# Substitutions in a helical minibinder modelled against an ArsR family regulator

The starting design was an 80-residue helical minibinder, directed against an ArsR family transcriptional regulator from Clostridia (possibly a single domain of that protein). All structures and binding effects described here were computed, and none was measured.

Target sequence: MDKKELIAKYKERPITGGVFRITNTKNGKYLLGSGIDMKGSKNLFDFSVSTNSCFHLKLKKDWDLYGAKAFEFDVLDEIEKEPDQETKSFAEDLKILEQMWRERLGGDEY

Starting design: SLEEIYEGALQIALMYEEQTDDPKELAKGVAELVANAFGVKDEKIRDKLEKELKKTDYKDKSGADLYRKAVEILKDLLNQ

Here is the predicted structure of the unmutated complex.
Amino acid sequence: MDKKELIAKYKERPITGGVFRITNTKNGKYLLGSGIDMKGSKNLFDFSVSTNSCFHLKLKKDWDLYGAKAFEFDVLDEIEKEPDQETKSFAEDLKILEQMWRERLGGDEY
Amino acid sequence: SLEEIYEGALQIALMYEEQTDDPKELAKGVAELVANAFGVKDEKIRDKLEKELKKTDYKDKSGADLYRKAVEILKDLLNQ
């Protein structure tokens, strides 16, 4: 596969953003977030757990108290990004989706 | 790898910048982040890192700038 074919394949690869939830399994509290690349969001969460490096200041007290392994990551919704869509516009769409999920879920949010 | 740790922790520091307007909270968070990511458990070193990072009186400090400063301070503390 030559360089032009590799570049074209890379540019055609779908990027999927979405809304995720981090749940403290010890108390049931959760954090909602959105990311333009759900694979990246999951990878960052896994990094945070493996290095004990809490990724969000709202979680810090409970992260220190219960440990990183008390927290779980799950994807609530996904949107495939169009290649021509500006990243800022896509992020704005995802924030709207995040807020719709926040209104839908309820409960004890961080 | 050290490169993965450096880049992953930098990403988190950038997220912290958007999560607080309080420069002391940001510095505390970044200091703890760096110590954790690089596996520093010595509480005296951790406390010194936080205190030194909070002394940074910098009007345009970004999360990235604080992160780089924190890594620099940690290297100095570990070489004593």

The binder met the target mainly through its first two helices. On helix 1, Q11, I12 and M15 lay against target L44, and I12 also reached target F47 and F55. Binder Y16 hydrogen-bonded to the backbone of target C54 and rested against C54, F55 and L57. Binder Q19, T20 and E25 gathered around target L57, with Q19 also touching H56. On helix 2, E32 formed a salt bridge with target K60, while N36 and A37 made hydrogen bonds to target N52 and S53, respectively.

Each candidate was built on the best design so far, called the template, and was compared with it.

## Helix 1 near target F47 and helix 2 near target K60

A9S/K61M/G63A was predicted to be beneficial and became the template. Binder A9 had only grazed target F47, whereas the slightly larger serine sat against the ring. Positions 61, in a loop, and 63, in helix 4, had no persistent contact with the target before or after. Closer packing at F47 may have contributed, as may the greater helix propensity of alanine over glycine, but the three effects could not be separated.

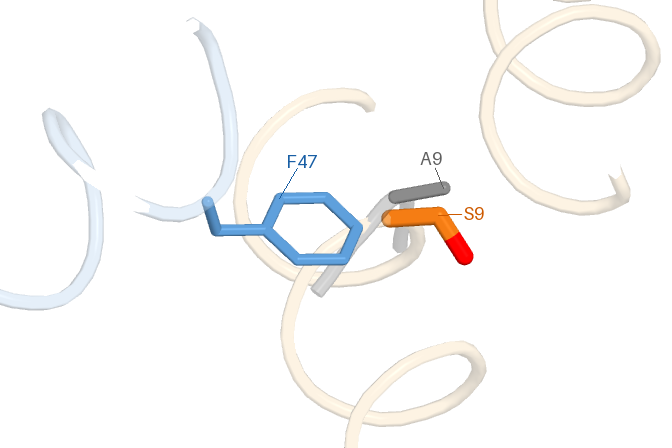
Binder A9S beside target F47, with the old side chain in gray, the new one in orange and the target residue in blue. Each close-up shows one of several predicted models, with close polar atoms joined by dashes; some don't hold up in repeat predictions, and the text doesn't count them.

E32A scored far below the template. The glutamate on helix 2 had paired with target K60, and alanine, short and uncharged, made no lasting contact in its place. Because this substitution was made alone, it suggested that the salt bridge was an important part of the modelled interface.

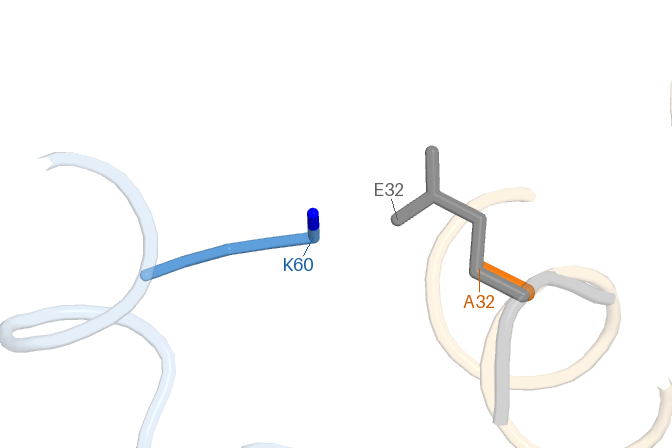
Binder E32A and target K60.

E4R/E32K was predicted to destabilize the complex severely. Position 4, early in helix 1, brushed target F47 as either glutamate or arginine. At position 32, lysine replaced the attraction to target K60 with a close approach of two positive charges. It did form a salt bridge with target D64, but this apparently did not make up for the loss.

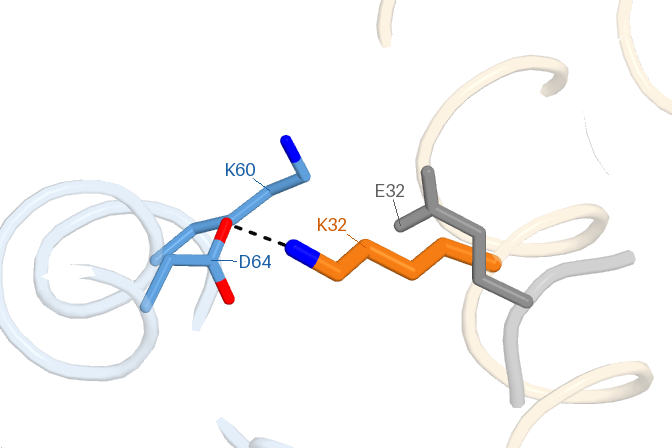
Binder E32K with target K60 and D64.

G8N/L49V scored above the template and replaced it. Binder G8, on helix 1, had made only glancing contact with target L44 and F47, and asparagine supplied a side chain that lay against both. Position 49, in helix 3, had no regular contact with the target as leucine or valine. Filling the space beside two hydrophobic residues was a plausible source of the gain, although G8N was not tested alone.

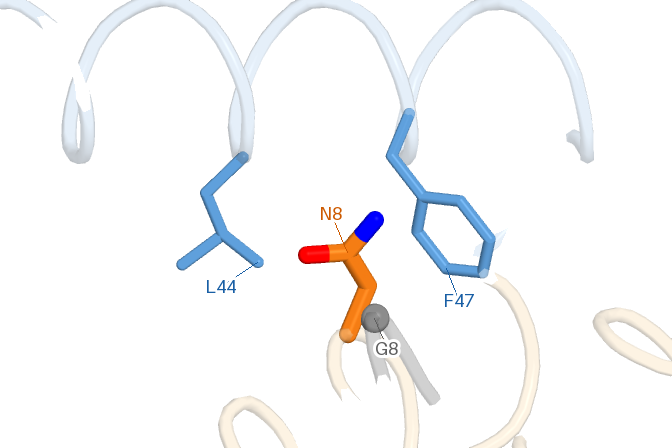
Binder G8N with target L44 and F47.

I12Y was predicted to be very harmful. The isoleucine on helix 1 had nestled among target L44, F47 and F55, and with tyrosine the binder could no longer be placed reliably on the target. A long, rigid ring ending in a hydroxyl was probably a poor fit for a hydrophobic site that had accommodated a compact, branched side chain.

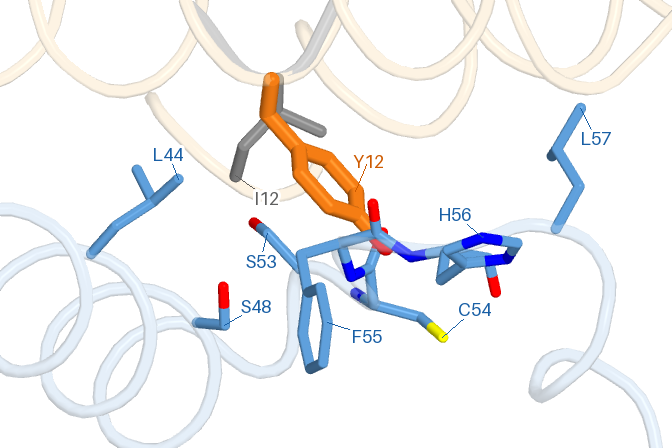
Binder I12Y, overlaid on the earlier design's pose, with target L44, S48 and S53 through L57.

## The start of helix 2

E25T was predicted to be neutral, and the template was kept. Binder E25 had leaned against target L57, which the shorter threonine scarcely reached. Neither that contact nor the negative charge appeared to matter much, in contrast to the glutamate at position 32.

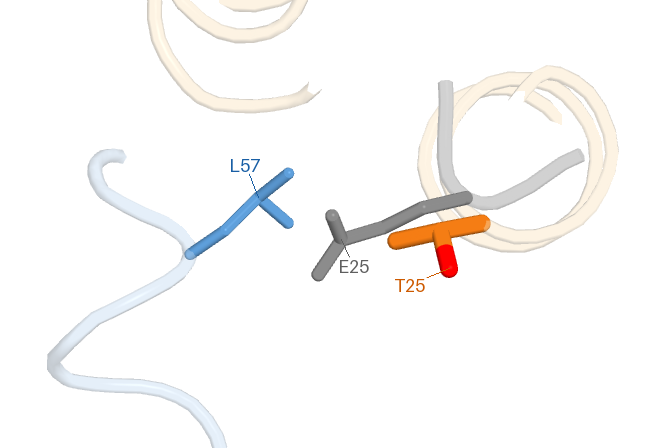
Binder E25T and target L57.

P23K scored about level with the template and was not adopted. Neither proline nor lysine engaged the target from this position in helix 2, which was consistent with a site outside the interface that tolerated an added charge.

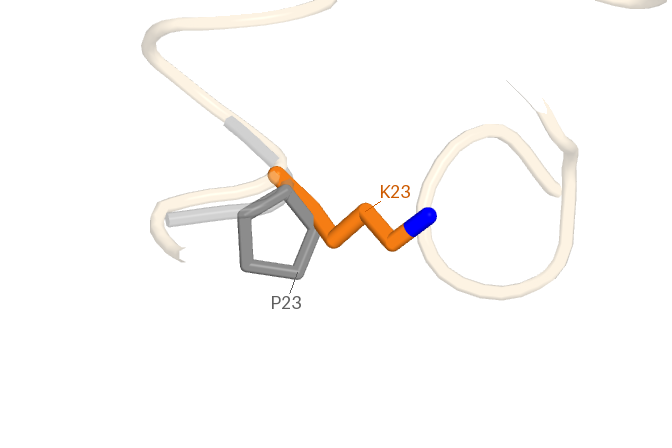
Binder P23K, with no target residue near enough to be drawn.

## Contacts along the target surface from L44 to K60

E4F/Q11M/Y16R scored far below the template. Binder F4 gained a contact with target F47, and M11 lay against target L44 as the glutamine had. Arginine at position 16 kept the hydrogen bond to the target C54 backbone and the contact with L57, but lost that with F55. Elsewhere, binder T20 and E25 came away from target L57, and N36 no longer rested against target N52. A flexible, charged side chain may have supported this largely nonpolar region less well than the tyrosine ring, though the other substitutions could have shared the blame.

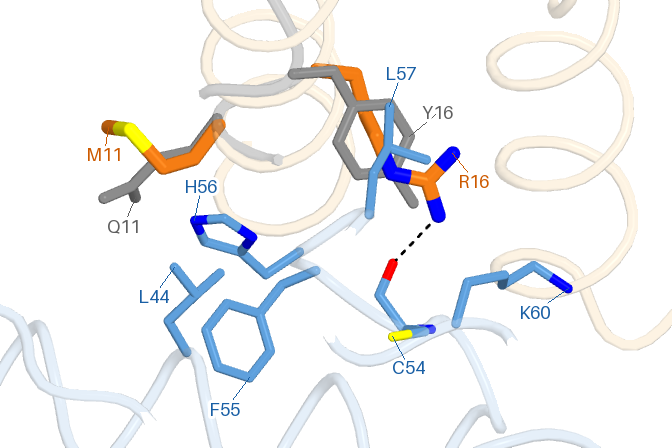
Binder Y16R and Q11M with target L44, C54 through L57, and K60.

I5M/Y16L/N36H was predicted to be strongly deleterious. Methionine at binder position 5 made fuller contact with target F47 than isoleucine had. Binder L16 still touched target L57 but lost F55 and, having no polar side-chain group, the hydrogen bond to C54. Binder H36 retained the hydrogen bond to the target N52 backbone but lost contact with S53. The neighbors also shifted: binder M15 moved from target L44 to F55, and N8 and Q19 gained hydrogen bonds to target N43 and the F55 backbone, respectively. These gains apparently did not offset the losses at positions 16 and 36.

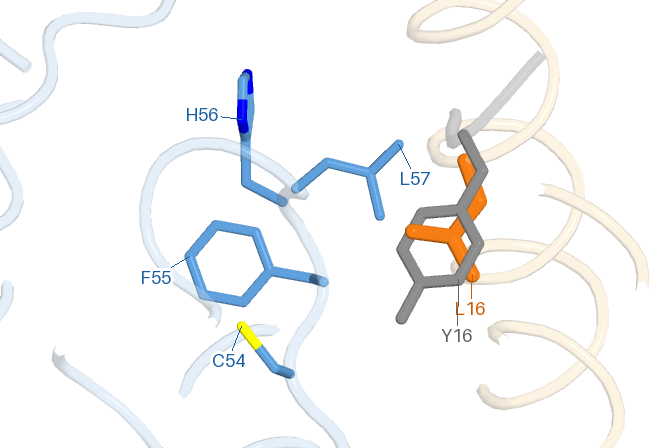
Binder Y16L with target C54, F55, H56 and L57.

I5R/M15A/Y16N also fell far below the template, and its binding arrangement was too uncertain for new contacts to be assigned. The substitutions put a charge near target F47 and shortened the binder side chains that had covered target L44, F55 and L57. Removing so much nonpolar surface from helix 1 at once may have left too little to position it.

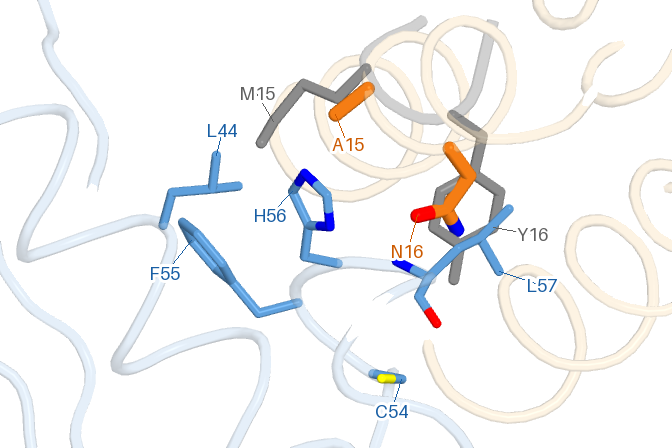
Binder Y16N and M15A with target L44 and C54 through L57.

E4V/E32K was predicted to be harmful. Binder V4, like the glutamate before it, only skimmed target F47. K32 again placed a positive charge near target K60, this time without a bridge to D64. The penalty was smaller than for E4R/E32K, a difference the contacts did not explain, but every candidate lacking E32 had scored below its template.

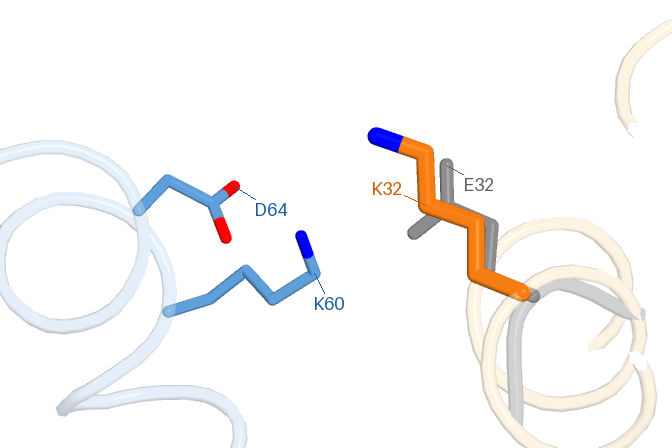
Binder E32K with target K60 and D64.

Q11S/Y16H/A37I was predicted to destabilize the complex. Binder S11 remained against target L44, and H16 preserved the C54 hydrogen bond and the L57 contact while losing F55. On helix 2, I37 reached target F47 and T51, but the backbone hydrogen bond from this position to target S53 disappeared. Binder S9 lost target F47, M15 shifted from target L44 to F55, and N36 no longer lay against target N52, although Q19 and N36 gained hydrogen bonds to target H56 and S53, respectively. As with arginine at position 16, keeping the C54 bond was not enough, and the rearrangement could not be traced to any one substitution.

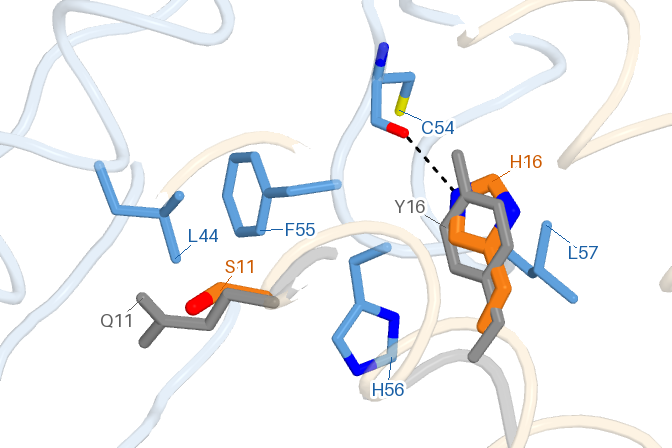
Binder Y16H and Q11S with target L44 and C54 through L57.

M15N was predicted to stabilize the complex and was carried forward as the template. The methionine on helix 1 had lain against target L44, which asparagine touched only lightly, and binder I12 and Y16 both lost contact with target F55. These losses did not account for the improvement. They did suggest that a large hydrophobic residue was unnecessary at position 15, and that lost F55 contact was unlikely by itself to explain the earlier results at position 16.

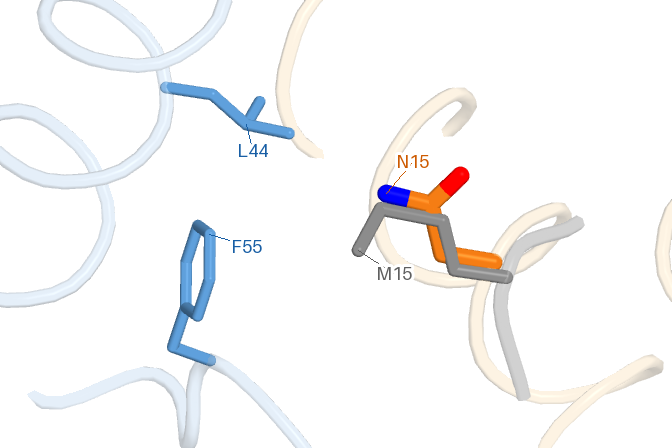
Binder M15N with target L44 and F55.

S9T/Q19W/N36R scored far below the new template. Binder T9 made less contact with target F47 than serine had. Q19 had lain against target H56 and L57 and hydrogen-bonded to H56 and the L57 backbone; tryptophan kept the H56 interactions but left L57 for K58. Binder R36 stayed against target N52 and S53 without the hydrogen bond to the N52 backbone. Binder I5 and Y16 gained contacts with target F47 and H56, respectively, while E32 came close to the like-charged target D64. The two amides had both bonded to the target backbone, and losing those bonds was a plausible cause of the decline.

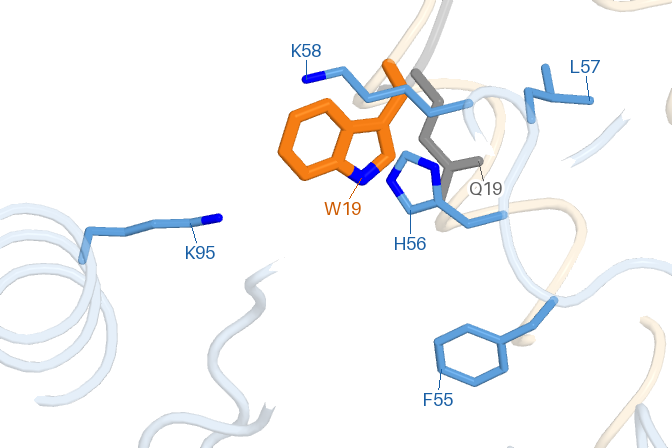
Binder Q19W with target F55 through K58, and K95.

A37L was predicted to be highly deleterious. In this template, binder A37 rested against target F47, and leucine extended the contact to target T51. Binder I5 and I12 gained contacts with target F47 and F55, respectively, and N8 bonded to target N43. However, binder Q19 no longer lay against target L57, nor N36 against S53. The larger side chain probably nudged the binder out of its preferred seating, an interpretation that also fitted the earlier candidate carrying A37I.

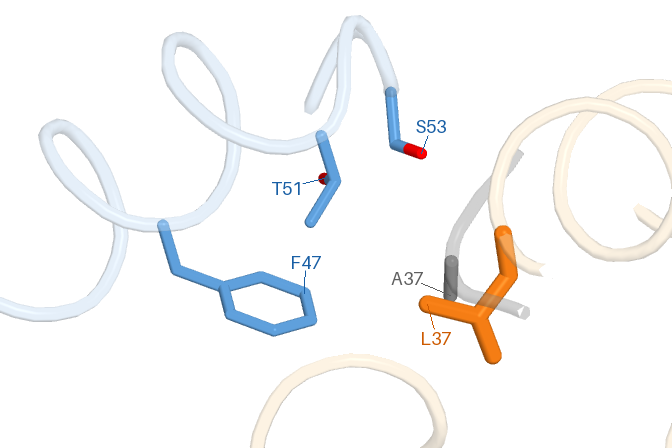
Binder A37L with target F47, T51 and S53.

N8Q/Y16E/L33I scored far below the template and yielded no dependable model of the complex. Binder N8 had lain against target L44 and F47, Y16 had engaged target C54 and L57, and L33, on helix 2, had just reached target S53. Exchanging the tyrosine ring for a carboxylate beside a leucine and a backbone segment was the most drastic chemical change, but its effect was not isolated.

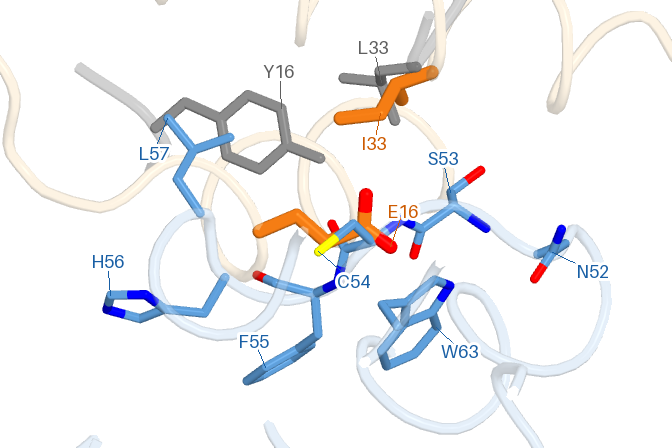
Binder Y16E and L33I, overlaid on the earlier design's pose, with target N52 through L57, and W63.

## The resulting interface

The best design overall carried G8N/A9S/M15N/L49V/K61M/G63A. It scored far above the starting design, and its interface was predicted with confidence.

Final design: SLEEIYENSLQIALNYEEQTDDPKELAKGVAELVANAFGVKDEKIRDKVEKELKKTDYKDMSAADLYRKAVEILKDLLNQ

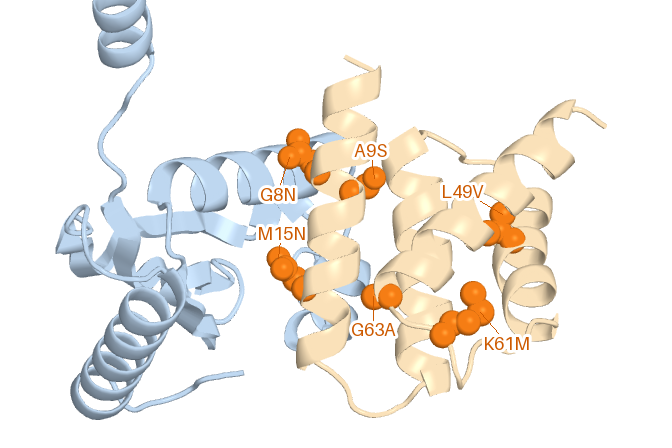
The final complex, with the target in pale blue, the binder in pale orange and side chains that differ from the start as orange spheres.

At target L44 and F47, the predictions favored close coverage by small or medium side chains: binder N8, S9, Q11, I12 and A37. Single substitutions argued for a compact aliphatic residue at position 12, alanine at position 37, and asparagine over methionine at position 15. Along target N52 to L57, the favored designs retained binder Y16, Q19 and N36, each combining surface contact with a hydrogen bond to the target backbone. Every candidate that replaced one of these scored lower, though always with other substitutions present. Opposite target K60, the predictions favored an acidic side chain at binder position 32, while positions 23 and 25 tolerated the changes tried. The changes to avoid, according to the models, were added bulk at positions 12 and 37, loss of the tyrosine at position 16, and removal or reversal of the charge at position 32.